# Fitting a helical minibinder to a LytTR domain

An exposed β-sheet that mixes charged and hydrophobic side chains poses an awkward chemical problem: a binder has to cover the nonpolar surface while leaving the neighboring charges either paired or in water. The site on this target, an HTH LytTR-type domain-containing protein from Bacillota, was of that kind, with aromatic rings and valines lying among glutamates and arginines.

Target sequence: MRIIVEEDPVLTETEVIVRCKETTPQVMEMLAALRSYDQRLTGEREGRTYLLEAGQVLYIESVDKRTFLYTCDGVYETPLRLYELEERLVSRDFIRAGKSVIVNFGKVQSICPDLGGRLRLTLENGEMVGVSRQYAPDIRKKLGIPEKGRNVK

Starting 65-residue minibinder: GAAAILRAFVERKAEEQAASGDPKAADDRFYREHRELMRELGVSNPNPWERYYHHTIARLRRARQ

Backbone model:
Amino acid sequence: MRIIVEEDPVLTETEVIVRCKETTPQVMEMLAALRSYDQRLTGEREGRTYLLEAGQVLYIESVDKRTFLYTCDGVYETPLRLYELEERLVSRDFIRAGKSVIVNFGKVQSICPDLGGRLRLTLENGEMVGVSRQYAPDIRKKLGIPEKGRNVK
Amino acid sequence: GAAAILRAFVERKAEEQAASGDPKAADDRFYREHRELMRELGVSNPNPWERYYHHTIARLRRARQ
């Protein structure tokens, strides 16, 4: 593999160009790794700024105009607004679950109907996050989520 | 129990932050002290309590409007 770095001062963001004879599984793996890198988020905690992989984030919540990234390692604050995070993470399984909540569905362990047309999500770390009535139908449609619950078994 | 101790701790810290002239410094103290208290009590998941902290601050600030 040959790697070339060309500096271009007019660029506002880094570009990565993969030139190949054909798109092999190895090339697709490389592209996946590049997409994971490009999906890094900044989070602040205790006066420090951290670079977080999007896959580490369980859910995102806005509270009083402050935006919080919840991970298994703790909570980080981000300067990004929910709409910016929603746009940046559109290629991942991050889906709006409420007016102030985005959930990483890659980290959802189970989904259960709740009263009033709502959903209840259980995340890999055992936390529960509610999906409001307004957002539940779109989530069911997008994910093809079956209506069966734990009761079916 | 641990839940009662944590609830009282979080509520006190939220009151301090909401009234603070330096909210960022108050948050830093909360996270440090919360980490230590979680360790002492043997509680492994900080998220519900840190979430409660931020929601409580928001509630207190709205009440002051």

Every structure described here, and every gain, loss or lack of effect, was a computational estimate rather than a measurement.

In the starting model, the binder's helix 3 lay across target V63, F68, Y70 and V75, while helix 2 met target R45, E46 and R66. A script chose the replacements, making each in the best design so far, called the parent.

## Helix 3 and the loop before it

The first design carried E50Y, in helix 3. The original glutamate formed a salt bridge with target R45, rested against target V75 and hydrogen-bonded to that valine's backbone. Predicted binding was improved, and this design became the parent.

The tyrosine gave up both polar interactions and lay over target G74 and V75. Elsewhere, binder R51 gained contact with target Y59, while target R45 no longer touched binder Y31 or sat near the like charge of binder R35. Covering the strand with a ring may have been worth more than an exposed salt bridge, although those other shifts could have contributed.

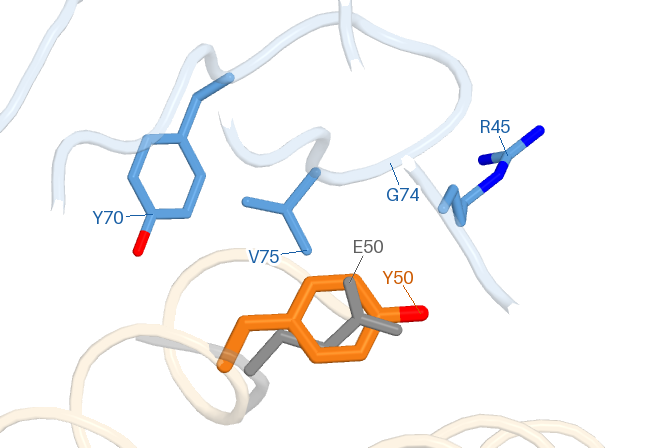
E50Y, with the old side chain in gray, the new one in orange, and target R45, Y70, G74 and V75 in blue. These views use one predicted model apiece and draw its polar contacts as dashes; some don't hold up in repeat predictions, and the text doesn't count them.

N45L changed the binder loop before helix 3, where the asparagine only grazed target N125 and E127. The replacement was computed to be favorable and was carried forward, making E50Y/N45L the parent.

The leucine settled against target E127, as did binder P48, and binder H54 gained a hydrogen bond to target Y70. Binder R35 also came close to target R45 again. A glutamate has a nonpolar stem beneath its charge, and leucine probably made better use of that surface than asparagine had.

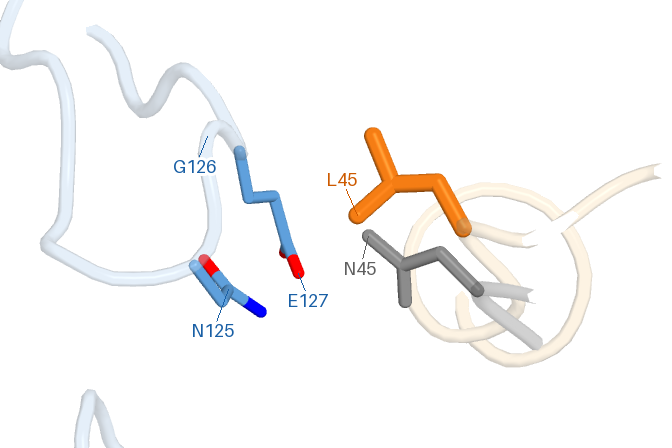
N45L beside target N125, G126 and E127.

## The aromatic patch

In helix 3, H54F replaced a histidine that contacted target F68 and V75 and hydrogen-bonded to target Y70. The design ranked far lower than the parent, and the binder could no longer be placed reliably on the target. Phenylalanine keeps a flat ring but has no ring nitrogens, so the missing hydrogen bond was a plausible cause.

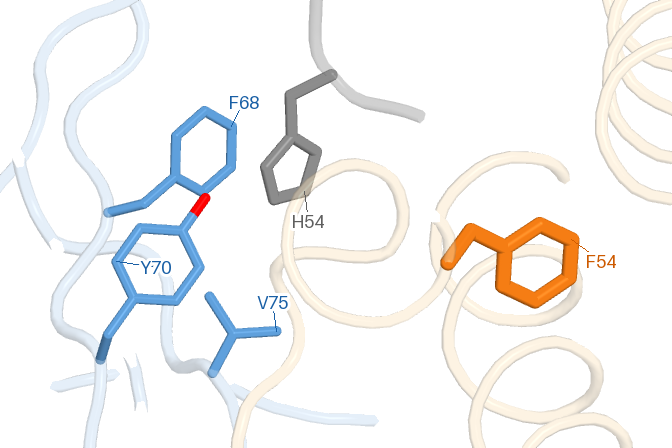
H54F laid onto the parent's pose, with target F68, Y70 and V75.

H54Y offered the same site among target F68, Y70 and V75 a ring bearing a hydroxyl. Predicted binding was sharply reduced, and no dependable arrangement of the complex emerged. That hydroxyl lies much farther from the backbone than histidine's nitrogens, and presumably could not stand in for them.

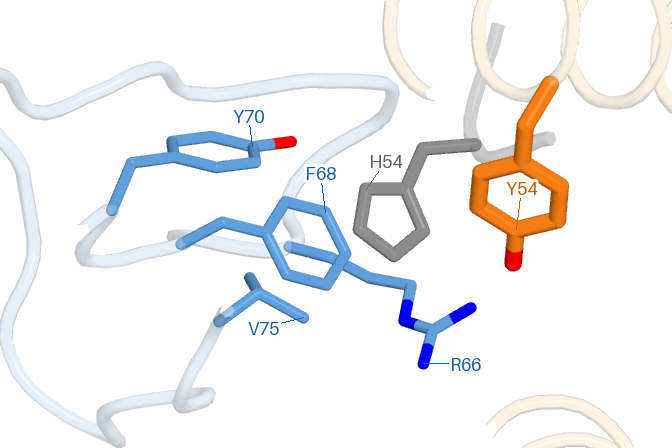
H54Y superimposed on the parent's pose, near target R66, F68, Y70 and V75.

With H54W, the histidine bonded to target Y70 gave way to an indole, which also has a ring NH. This was predicted to destabilize the complex severely, again leaving its geometry uncertain. Taken together, the aromatic replacements suggested that the site needed histidine's compact size, the placement of its nitrogens, or both.

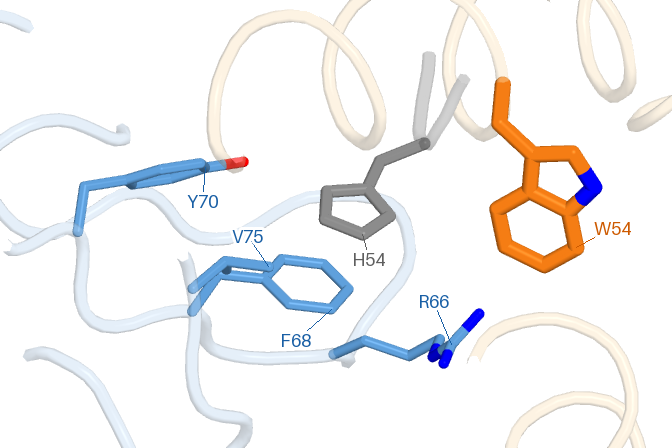
H54W overlaid on the parent's pose, among target R66, F68, Y70 and V75.

## The rim of the interface

K24H altered a helix 2 lysine that made only glancing contact with target E44. The replacement was computed to be strongly unfavorable, with no trustworthy binding position. So slight a contact did not explain the loss, though removing a positive charge near an acidic surface may have mattered.

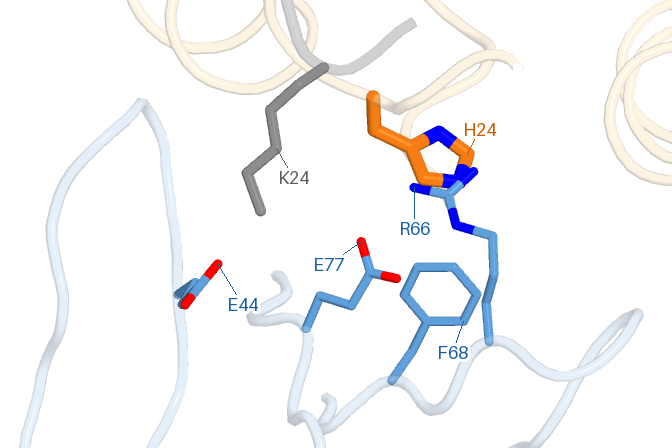
K24H placed on the parent's pose, with target E44, R66, F68 and E77.

Near the end of helix 3, R61H replaced an arginine that just brushed target D64. Predicted binding was essentially unchanged, and the parent was kept. The histidine touched D64 just as lightly, implying that arginine's length and full charge were dispensable here.

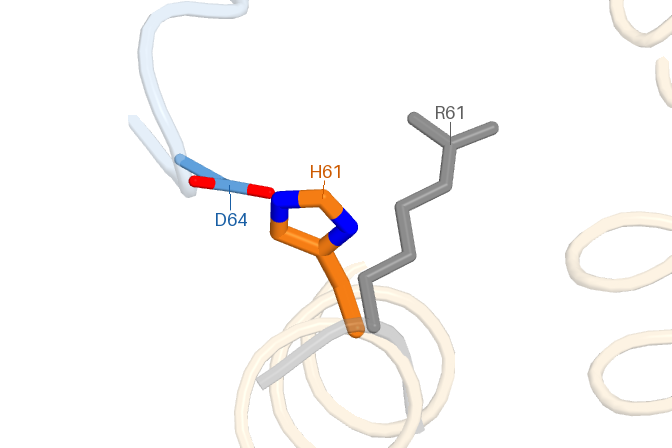
R61H next to target D64.

Back in the binder loop, L45Y put a tyrosine where leucine leaned on target E127. It was expected to reduce affinity greatly. The tyrosine hydrogen-bonded to the backbone of target N125 and lay against target G126, but the packing with E127 was gone. Since asparagine had also made little of that contact, leucine's fit against E127 seemed more valuable than an added hydrogen bond.

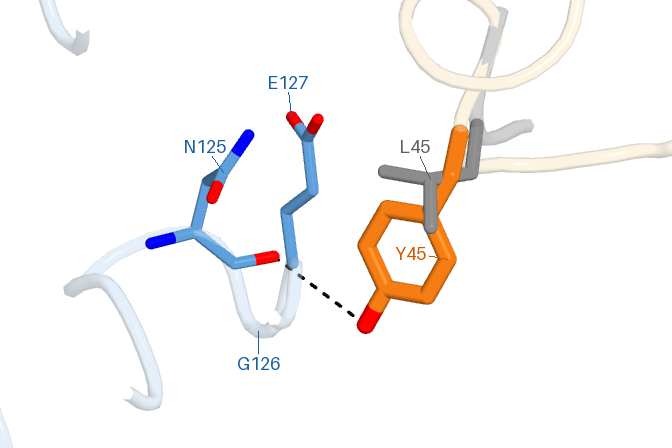
L45Y alongside target N125, G126 and E127.

## Polar contacts along the sheet

At the start of helix 3, N47G removed an asparagine that nestled against target Y70 and E127, hydrogen-bonding to both E127 and the backbone of target T71. This design ranked far below the parent. Glycine only skimmed target Y59, Y70 and E127, and a new contact between binder L45 and target N125 did not compensate. The lost bonds and packing were the likely cost, perhaps along with a more flexible backbone.

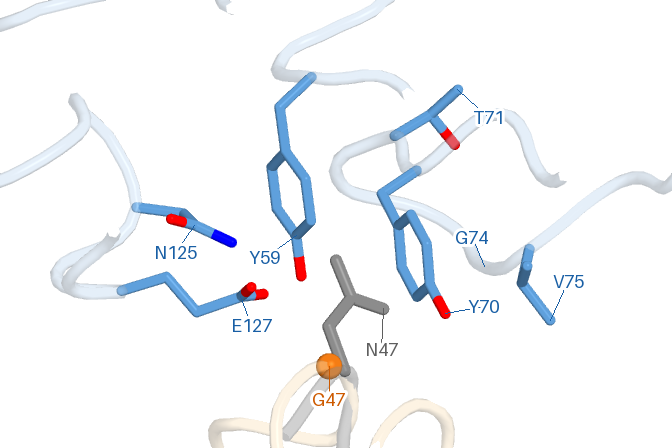
N47G with target Y59, Y70, T71, N125 and E127.

N47S put a shorter polar group in place of the amide bridging target T71 and E127. Predicted binding was greatly reduced. Serine made neither hydrogen bond and had only faint contact with its surroundings, probably because its hydroxyl could not span the gap.

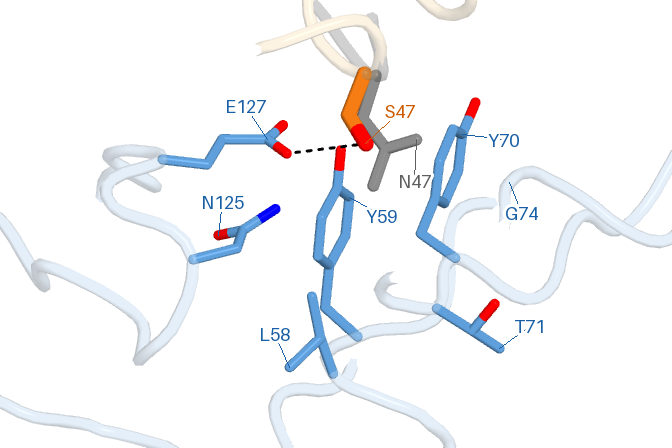
N47S near target Y59, Y70, T71 and E127.

One helical turn along, R51V replaced an arginine that lay against target Y59 and Y70 and formed a salt bridge with target E61. The computed effect was highly unfavorable, and the model gave no credible placement of the binder. Short, neutral valine could presumably supply neither the reach across the rings nor the charge pairing, and its branched shape also suits helices poorly.

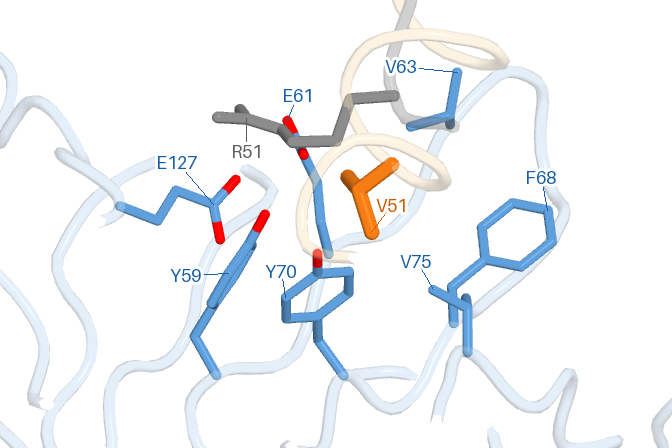
R51V facing target Y59, E61, V63 and Y70.

In helix 2, D27H changed an aspartate with mixed surroundings, salt-bridged to target R66 but close to the like charge of target E77. The replacement was predicted to destabilize the complex markedly. No reliable structure was available to inspect, but the pairing with R66 probably outweighed any repulsion from E77.

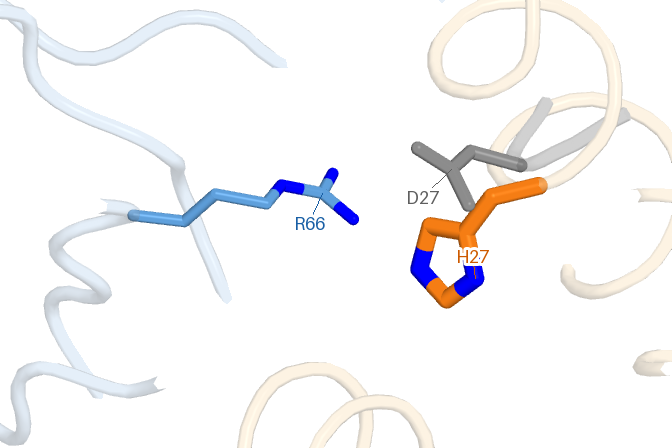
D27H laid onto the parent's pose, beside target R66.

N47H introduced an imidazole at the helix 3 position that touched target Y70 and bonded to target T71 and E127. The design ranked much lower. Yet histidine kept both hydrogen bonds and made close contact with all three residues. What disappeared was the bond between binder H54 and target Y70, suggesting that accommodating the larger ring disturbed the fit farther along the helix.

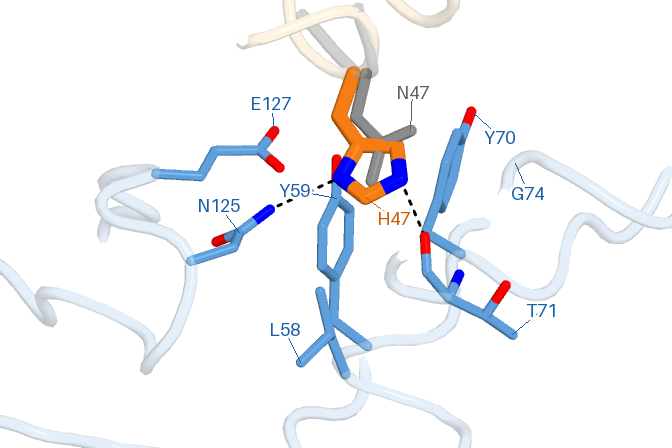
N47H among target Y59, Y70, T71 and E127.

N47R exchanged the same asparagine, a hydrogen-bond partner of target E127 and T71, for a long cation. A large reduction in affinity was expected from the model. Despite its complementary charge, arginine scarcely met E127 and made neither hydrogen bond, although binder Y50 gained contact with target Y70. With smaller and larger residues both faring poorly, this position appeared to depend on asparagine's particular length and shape.

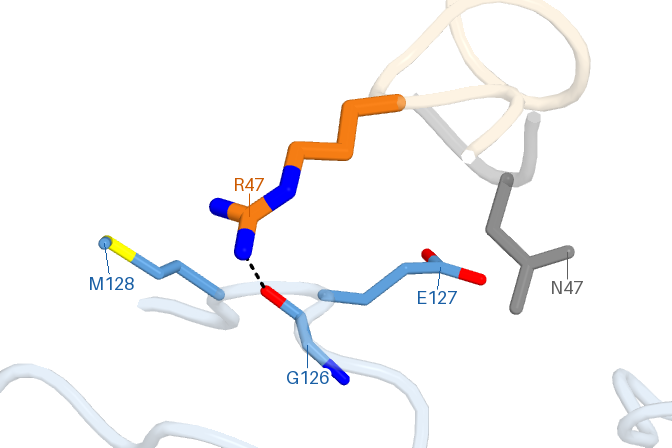
N47R, with the parent binder laid onto the new pose, near target G126, E127 and M128.

## The acidic flanks

K24R kept the positive charge of the helix 2 lysine that lightly touched target E44. Predicted binding was about the same, so the parent was retained. The arginine grazed target E77 instead, and binder L45 picked up contact with target N125. Set beside K24H, this suggested that a flexible cation mattered more than any particular partner.

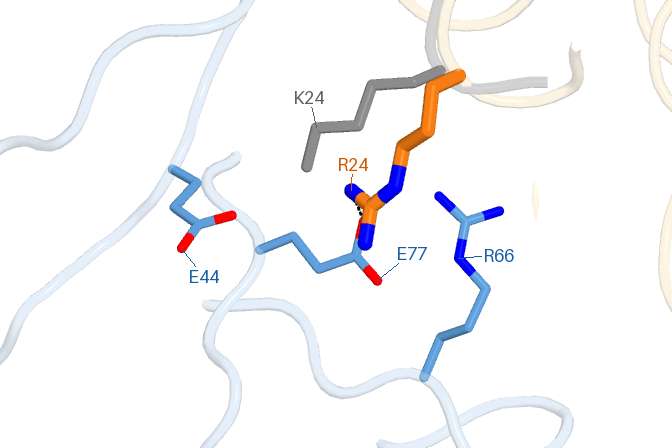
K24R with target E44, R66 and E77.

R61E reversed the charge of the helix 3 arginine at the edge of target D64. It was computed to be very unfavorable, and the binding geometry became uncertain. Repulsion from D64, which the tolerated histidine would have avoided, may have contributed.

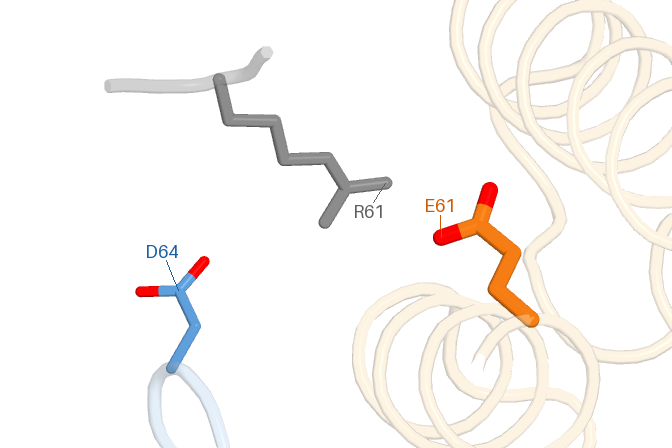
R61E superimposed on the parent's pose, beside target D64.

R61I swapped that arginine, with its marginal contact to target D64, for a branched hydrocarbon. The design ranked far lower and had no well-defined position on the target. Charge repulsion could not account for this. The position may have preferred a polar, non-acidic residue, but the contacts did not settle the matter.

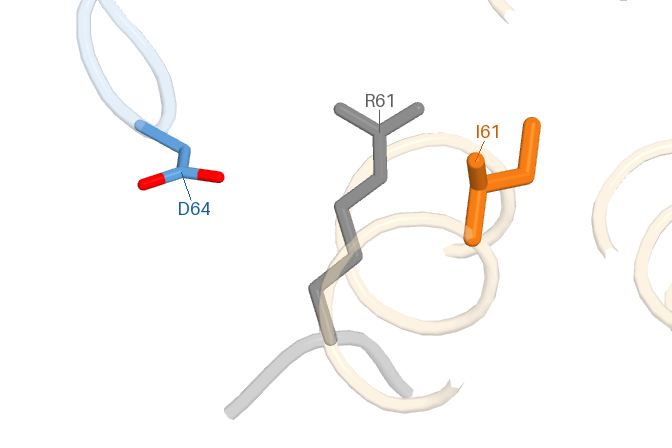
R61I overlaid on the parent's pose, next to target D64.

## The interface as a whole

The best design was E50Y/N45L, which ranked far higher than the start and had a confidently predicted interface.

Final sequence: GAAAILRAFVERKAEEQAASGDPKAADDRFYREHRELMRELGVSLPNPWYRYYHHTIARLRRARQ

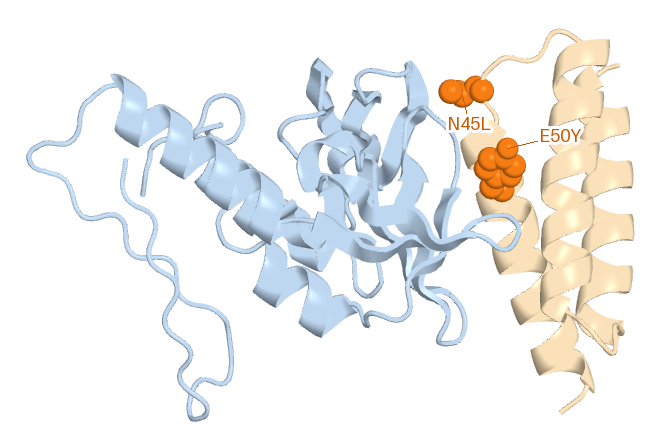
The final complex, with the target in pale blue, the binder in pale orange, and the side chains introduced by E50Y/N45L as orange spheres.

The predictions favored an interface carried by helix 3, with closely fitted polar side chains. These were binder N47 between target T71 and E127, binder R51 across the target's tyrosines to its E61, and binder H54 against target F68, Y70 and V75. Around them, packing was favored: a tyrosine at binder position 50 over target G74 and V75, and a leucine at binder position 45 against target E127.

On the binder's flanks, the predictions favored aspartate at 27 to pair with target R66, lysine or arginine at 24, and arginine or histidine at 61. Binder H55 met target E61 and V63, and binder D28 and R35 met target E46, but these positions were never varied.

In the binder, the predictions argued against larger aromatics at 45 or 54, shrinking or enlarging residue 47, removing the charges at 24, 27 or 51, and placing glutamate or isoleucine at 61. They favored covering more of the target's nonpolar surface while preserving the polar fit around its aromatic patch.